Nanobody mutants against the tyrosine recombinase XerC

A loop proline, set between an asparagine and a glutamate, is the most distinctive residue of this site on the tyrosine recombinase XerC from Bacteroidota. The binder is a nanobody (VHH). All structures and outcomes here are computed predictions, untested by experiment.

Target sequence: MALKGQKTKSDYMEWDTMQTLILKLERDGEYKFAALIASGCFLGLRISDLLQLKWSDLIGQTSLTVKEKKTKKDRTLTINPQLVEIMERIYSVLEPNPEELIFVNRFGTKPISVQYVNSKLKELFTQYNIKGQYSSHFMRKTLGRRVWAMNEYSEQALIMLSYLFGHSSIQTTKTYLGIREQEISNLYLSV

Starting nanobody: EVQLVESGGGLVQPGRSLTLSCAASGSVGDGYLVGWYRQAPGKQRELVAAIRRTRTYYADSVKGRFTISRDNAKNSIYLQMNSLRPEDTALYYCARKGDGRRDFDYWGQGTQVTVSS

Predicted complex (target, then binder):
Amino acid sequence: MALKGQKTKSDYMEWDTMQTLILKLERDGEYKFAALIASGCFLGLRISDLLQLKWSDLIGQTSLTVKEKKTKKDRTLTINPQLVEIMERIYSVLEPNPEELIFVNRFGTKPISVQYVNSKLKELFTQYNIKGQYSSHFMRKTLGRRVWAMNEYSEQALIMLSYLFGHSSIQTTKTYLGIREQEISNLYLSV
Amino acid sequence: EVQLVESGGGLVQPGRSLTLSCAASGSVGDGYLVGWYRQAPGKQRELVAAIRRTRTYYADSVKGRFTISRDNAKNSIYLQMNSLRPEDTALYYCARKGDGRRDFDYWGQGTQVTVSS
Repeated sequence: MALKGQKTKSDYMEWDTMQTLILKLERDGEYKFAALIASGCFLGLRISDLLQLKWSDLIGQTSLTVKEKKTKKDRTLTINPQLVEIMERIYSVLEPNPEELIFVNRFGTKPISVQYVNSKLKELFTQYNIKGQYSSHFMRKTLGRRVWAMNEYSEQALIMLSYLFGHSSIQTTKTYLGIREQEISNLYLSV
Repeated sequence: EVQLVESGGGLVQPGRSLTLSCAASGSVGDGYLVGWYRQAPGKQRELVAAIRRTRTYYADSVKGRFTISRDNAKNSIYLQMNSLRPEDTALYYCARKGDGRRDFDYWGQGTQVTVSS
């Protein structure tokens, strides 16, 4: 964790940086991680649920209902047309079995682990000169920060995000997105 | 509710052809993923072919021999099976995945295909 009063660079990725990274990953044949970052940032699922997605869950779809592992509750997601476009490009190259998991190990037997995701992301971010420390949670935080910014940093957007993320309060969402820590830092600086 | 009824199975000699049909009582239109699965005795059910809109999928074992198609006017799905081999012997199922769903929600009863050597 960064020192008090210092914003960590690993809380979320700027939206344009994320989009550019996806294109670079596609260019370089890193299709699985292009798909991972795209679907993670556009859907906002927890990593454990994200890793269970099949190709047919997203290809040609406008919505998806998943049962979240952590909460055991059904959640209906809207699939953004930008995500559909990205996944369709990757699908056309890979031509996978549509009922196969998107994020499988090299043997095709089980989903990749969260530990592997974290390790591979660190490798890729070094390779692509992406500054900061990122965990597998960065994708969900990236969506939250983007939505908040696109809605003028409003408290109403934070209320809606609390529902989207299944948080019990707006304060939980502020903490999750690093907004609380930023607010506290700003108090010290305003003197 | 959707009912799926397969037909067209039978006993055939290796090298011959069969066409399987799946008649649906509900929509199997372009937005739905529709597939043909097969299950040989003692083996797991496997996806043989699938179609959504114009996009098709075929298992490696049947590529170039089998063709899936959809006739929206007849609300039917077809599997043309050419150059049949003994290893194609199985119970063949038609299945549909609902829009926005993760699991196939409707399955047919199956039609037996037996390719005798």

Numbering runs sequentially along each chain, with no antibody scheme, and makes that proline target P98. Each mutant is made from the reference, the best design so far, and compared with it. The starting nanobody is the first reference.

1. What does K97R+D103G do in the binder's CDR3? Prediction: The pair is predicted to be damaging. It exchanges one positive side chain for another and replaces an acid with flexible glycine. Neither the reference nor the mutant can be placed reliably on the target, so contacts cannot explain the result.

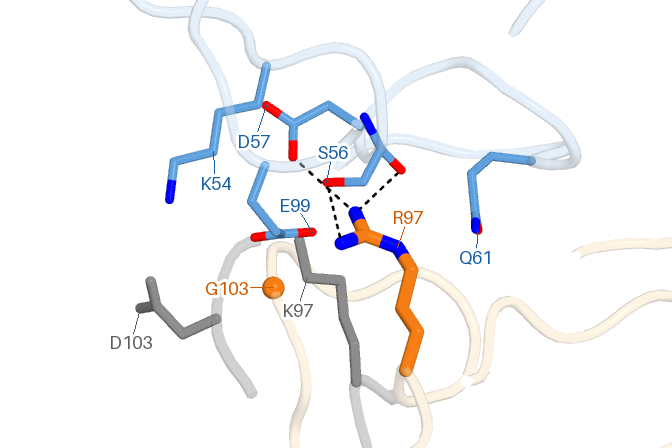
K97R+D103G is shown with target K54, S56, D57, Q61 and E99, with old side chains in gray, new ones in orange and target residues in blue. Dashes in these pictures mark polar contacts in a single prediction; only those that persist from model to model count as bonds in the text.

2. How does F104Y, also in CDR3, compare with the reference? Prediction: This mutant is expected to be a weaker binder. Tyrosine keeps the aromatic ring and adds a hydroxyl, but the binding mode is uncertain with either residue, leaving the cause open.

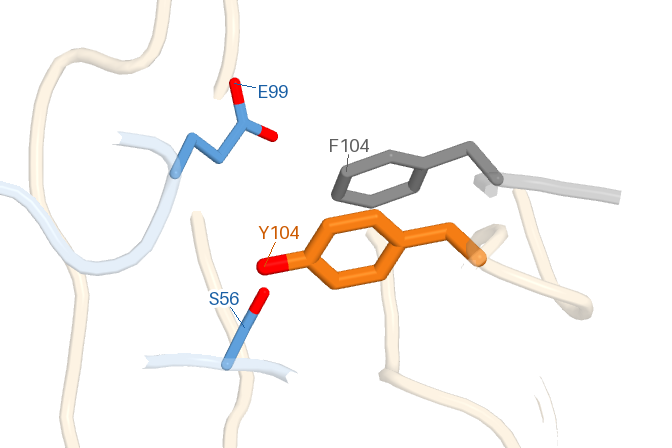
F104Y is shown with target S56 and E99.

3. What follows from R55K+R102S, which alters CDR2 and CDR3 together? Prediction: The combination is expected to reduce affinity. Binder position 55 stays positive, while 102 becomes small and neutral. There are no dependable contacts to compare, and the effects of the two mutations cannot be separated.

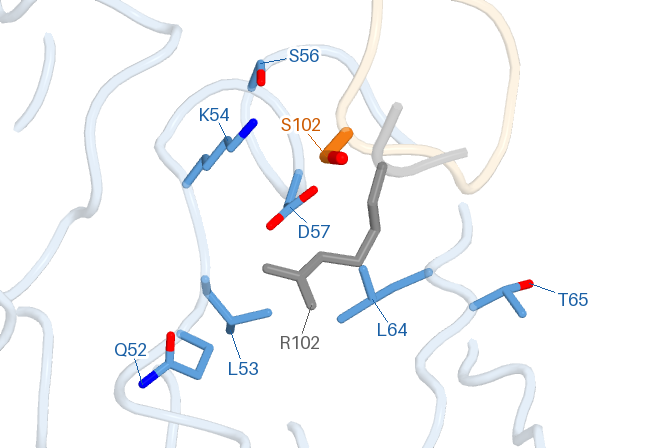
R102S appears with target Q52, K54, S56, D57 and T65.

4. What is the effect of Y57L in CDR2? Prediction: Leucine here is predicted to be damaging. A branched aliphatic side chain replaces a flat ring and its hydroxyl, but without a settled pose there is no telling which feature matters.

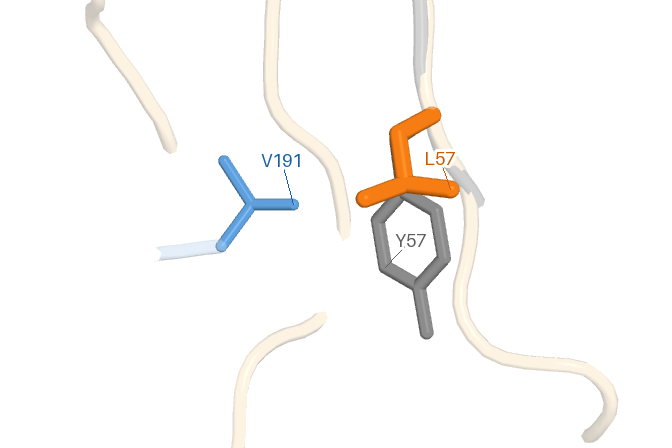
Y57L is shown with target V191, with the old binder laid onto the new pose.

5. How does the single CDR3 mutation R102H fare? Prediction: A weaker binder is expected. Histidine is shorter than arginine and mostly uncharged at neutral pH. Reach or charge may therefore count at this position, although the nanobody's placement remains too doubtful to identify a partner.

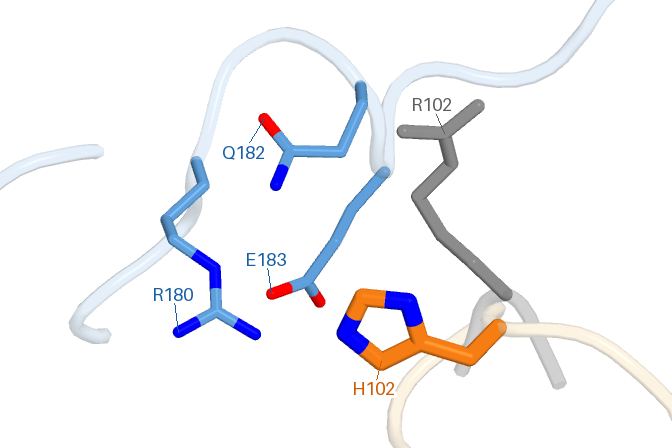
R102H is shown with target R180, Q182 and E183, with the old binder overlaid on the new pose.

6. What happens with K97Q in CDR3? Prediction: The mutation is expected to reduce affinity. Glutamine stays long and polar but gives up lysine's charge. Neither version has a trustworthy interface from which to read a reason.

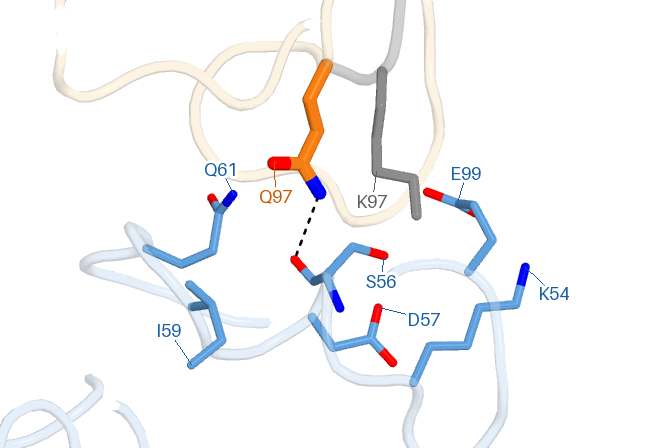
K97Q appears with target K54, S56, D57, I59, Q61 and E99.

7. How does R101G+R102K, at adjacent CDR3 positions, affect the design? Prediction: Together these are predicted to be damaging, and the starting nanobody remains the reference. One arginine loses its side chain altogether and the other keeps its charge as lysine. The pose is still unresolved, so no contact can be blamed.

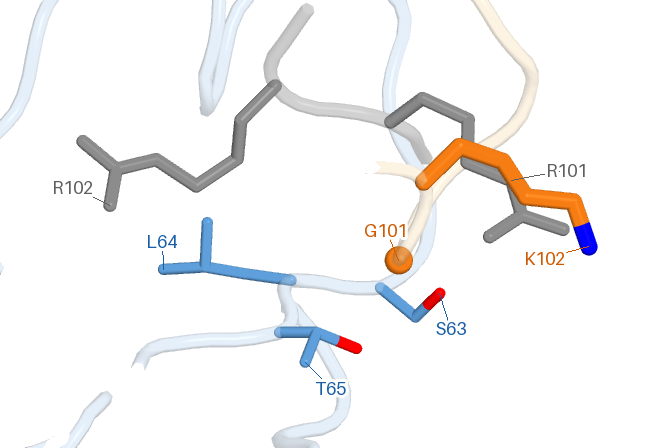
R101G+R102K is shown with target S63, L64 and T65, with the old binder laid onto the new pose.

8. What does R52F do in CDR2? Prediction: This mutant is expected to be a much stronger binder, and it becomes the reference. Where the R52 design has no reliable placement, F52 rests against target I59 and G60 in a loop and E88 and Y91 in a helix. Isoleucine, a tyrosine ring, exposed glycine backbone and the aliphatic part of glutamate offer a largely nonpolar surface. A rigid ring plausibly suits it better than a flexible, charged arginine does, even with an acid nearby.

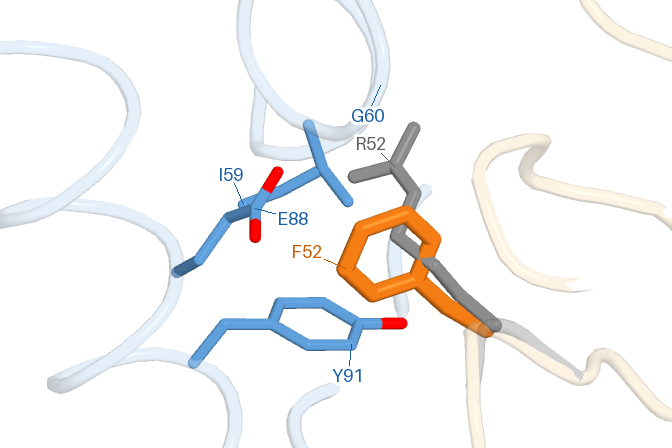
R52F is shown with target I59, G60, E88 and Y91, with the old binder overlaid on the new pose.

9. With F52 in place, what comes of L33H in CDR1? Prediction: Histidine is expected to reduce affinity. Binder L33 lies against target S56 and P98. H33 keeps the S56 contact and hydrogen bonds to target Q61, but it leaves P98 and the pose shifts. Binder A50 also loses P98, and binder Y37 loses its hydrogen bond and packing with target E99. In exchange, binder F52 meets P98, binder R53 meets target G60, and binder R55 forms a salt bridge with target E88. These gains apparently do not repay the disturbance around P98 and E99.

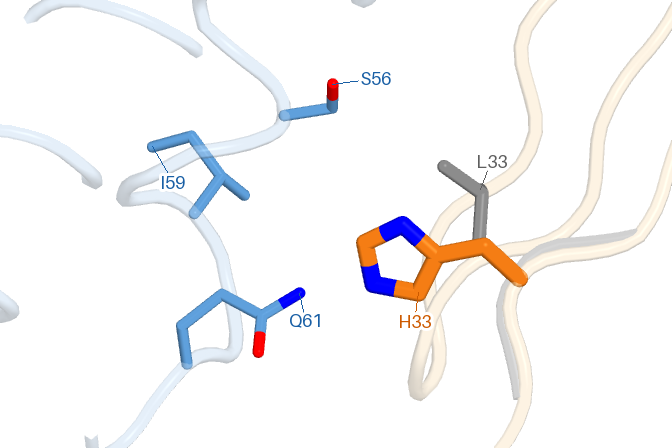
L33H is shown with target S56, I59 and Q61, with the old binder laid onto the new pose.

10. How does F52N+G100E, spanning CDR2 and CDR3, compare? Prediction: The pair is predicted to be severely damaging. In the reference, F52 covers target I59, G60, E88 and Y91, while the backbone of binder G100 hydrogen bonds to target Q61, S63 and T65, pairing with the main chain of S63 and T65. The mutant has no convincing pose at all. Asparagine removes the ring, and glutamate may crowd a close backbone approach, so either or both could be responsible.

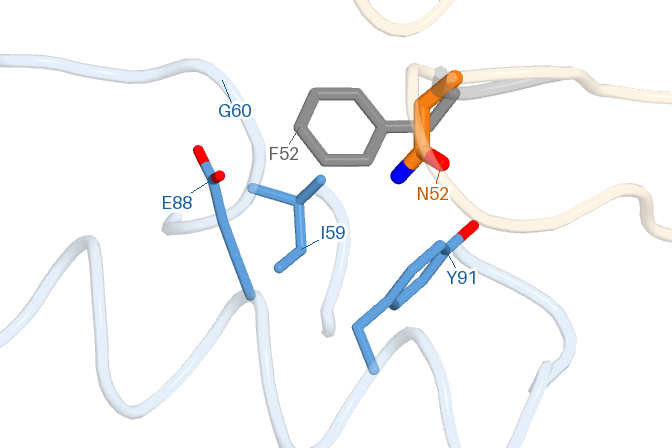
F52N is shown with target I59, G60, E88 and Y91, with the mutant laid onto the earlier design's pose.

11. What is the effect of A50V in CDR2? Prediction: A much weaker binder is expected. Both alanine and valine touch target P98, but in the mutant, binder L33 loses that proline and binder Y37 loses its hold on target E99. New contacts form from binder F52 to target P98, binder R53 to target G60, and binder R55 to the backbone of target E88. The rearrangement resembles that of L33H, and it suggests that valine's extra bulk pushes the target loop away from its other partners.

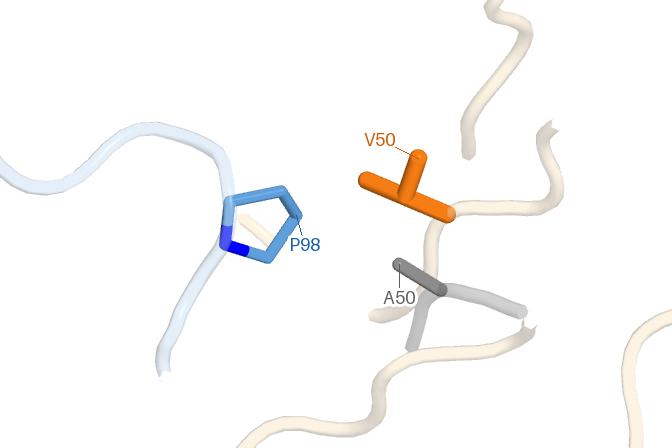
A50V appears with target P98.

12. What does R102N do in CDR3? Prediction: It is expected to reduce affinity. Binder R102 lies along target D57 and forms a salt bridge with it, hydrogen bonds to the backbone of target Q52, and uses its own backbone to bond to target S56. N102 only grazes target T65. The binder also loses the D103 salt bridge to target K54, the G100 main-chain bond with T65, and the L47 contact with target E99. A short, neutral amide probably cannot match arginine's reach and charge.

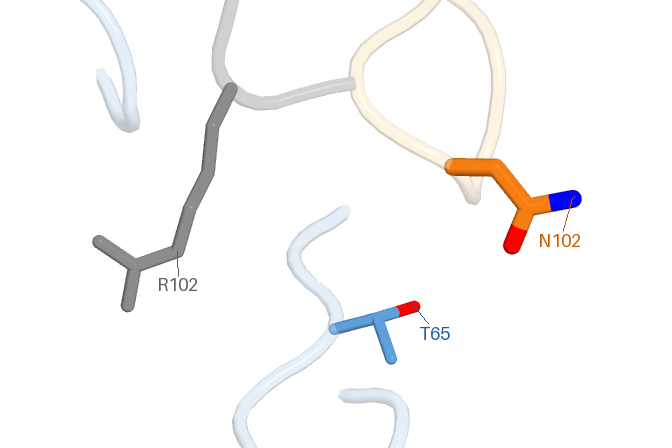
R102N is shown with target T65, with the old binder overlaid on the new pose.

13. How does F52Y+Y57W, which exchanges two CDR2 aromatics, fare? Prediction: The pair is predicted to be advantageous and is carried forward in the new reference. Y52 keeps the packing on target I59, G60, E88 and Y91 and adds a hydrogen bond to E88. W57 covers target P96, N97 and P98 as tyrosine does, though without the hydrogen bond to N97. Elsewhere, the backbone of binder R102 gains a bond to target K54, and binder Y37 no longer packs against target E99. The new hydroxyl or the broader ring over the prolines could explain the gain, but neither is tested alone.

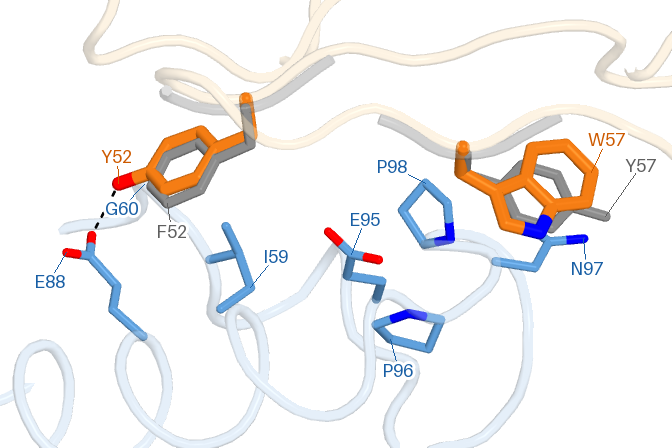
F52Y+Y57W is shown with target I59, G60, E88, P96, N97 and P98.

14. What follows from W57Y+D99P, in CDR2 and CDR3? Prediction: This combination is expected to reduce affinity sharply. Y57 stays on target P96, N97 and P98 and regains the hydrogen bond to N97, while binder position 99 only brushes target Q61 as either residue. Binder G98 loses its backbone bond to Q61, although binder K97 gains a bond to target S56 and binder R102 meets target T65. These small changes do not readily explain so large a loss. Proline may restrict the CDR3 backbone unfavorably, but its effect cannot be separated from the removal of tryptophan.

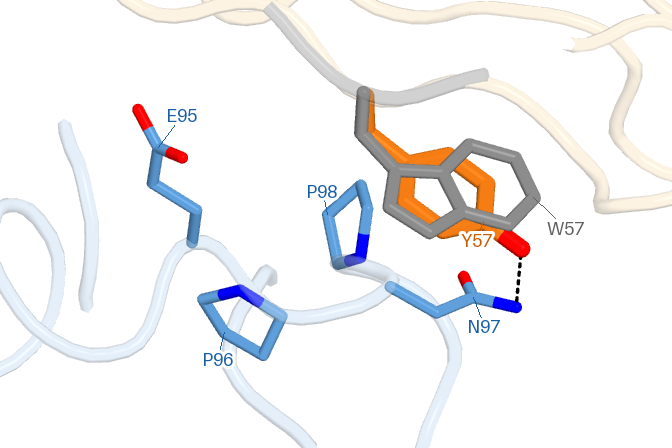
W57Y appears with target E95, P96, N97 and P98.

15. What happens with R55S in CDR2? Prediction: Serine is expected to enhance affinity, and the mutant becomes the reference. Binder R55 touches target S92 and forms a salt bridge with target E95. S55 instead sits against target Y91 and E95, and the backbone of neighboring binder T56 gains a hydrogen bond to E95. In CDR3, G100 loses its main-chain bond with target T65, and R102 loses its backbone bond to target K54 and its contact with target L64. The smaller residue may let CDR2 settle closer, which could be worth more than an exposed salt bridge.

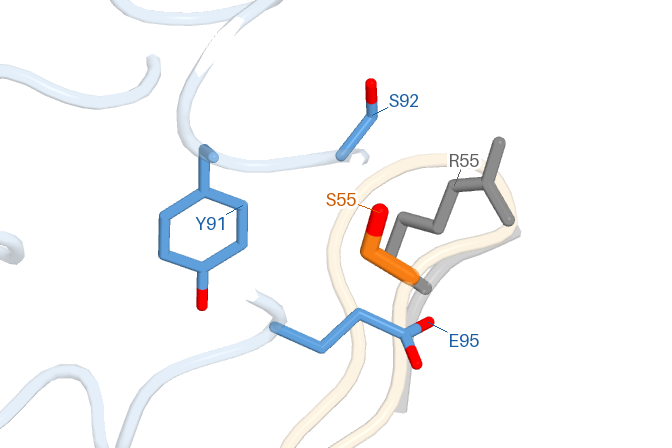
R55S is shown with target Y91, S92 and E95.

The best design overall is mutant 15, which differs from the start by R52Y+R55S+Y57W. It has a confidently modelled interface and is expected to be a much stronger binder than the starting nanobody.

Final nanobody: EVQLVESGGGLVQPGRSLTLSCAASGSVGDGYLVGWYRQAPGKQRELVAAIYRTSTWYADSVKGRFTISRDNAKNSIYLQMNSLRPEDTALYYCARKGDGRRDFDYWGQGTQVTVSS

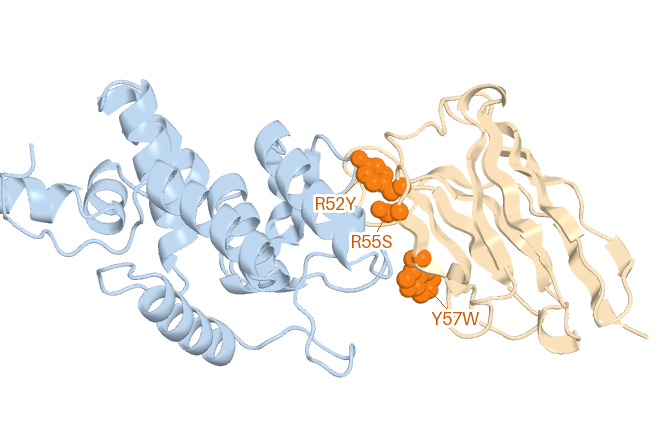
The whole final complex is shown with the target in pale blue, the binder in pale orange and the side chains that differ from the start as orange spheres.

Against this target, the predictions favor an interface led by CDR2. Binder position 52 calls for an aromatic ring against target I59, G60, E88 and Y91, with tyrosine also able to hydrogen bond to E88. Position 55 does better with a small serine beside target Y91 and E95 than with arginine. Position 57 supplies a ring over target P96, N97 and P98, tryptophan in the best design. Binder L33, L47 and a small A50 complete the nonpolar surround of P98, while framework Y37 hydrogen bonds to target E99.

In CDR3, the predictions favor keeping the starting residues: K97 against target S56, the backbones of G98 and G100 bonded to target Q61, and D99 bonded to target T62. Arginine is preferred over histidine or asparagine at binder position 102, although it is not among the main contacts of the final model. They disfavor added bulk at binder position 50, histidine at 33 and arginine at 52. On the less direct evidence of double mutants, they also argue against asparagine at 52, proline at 99 and glutamate at 100.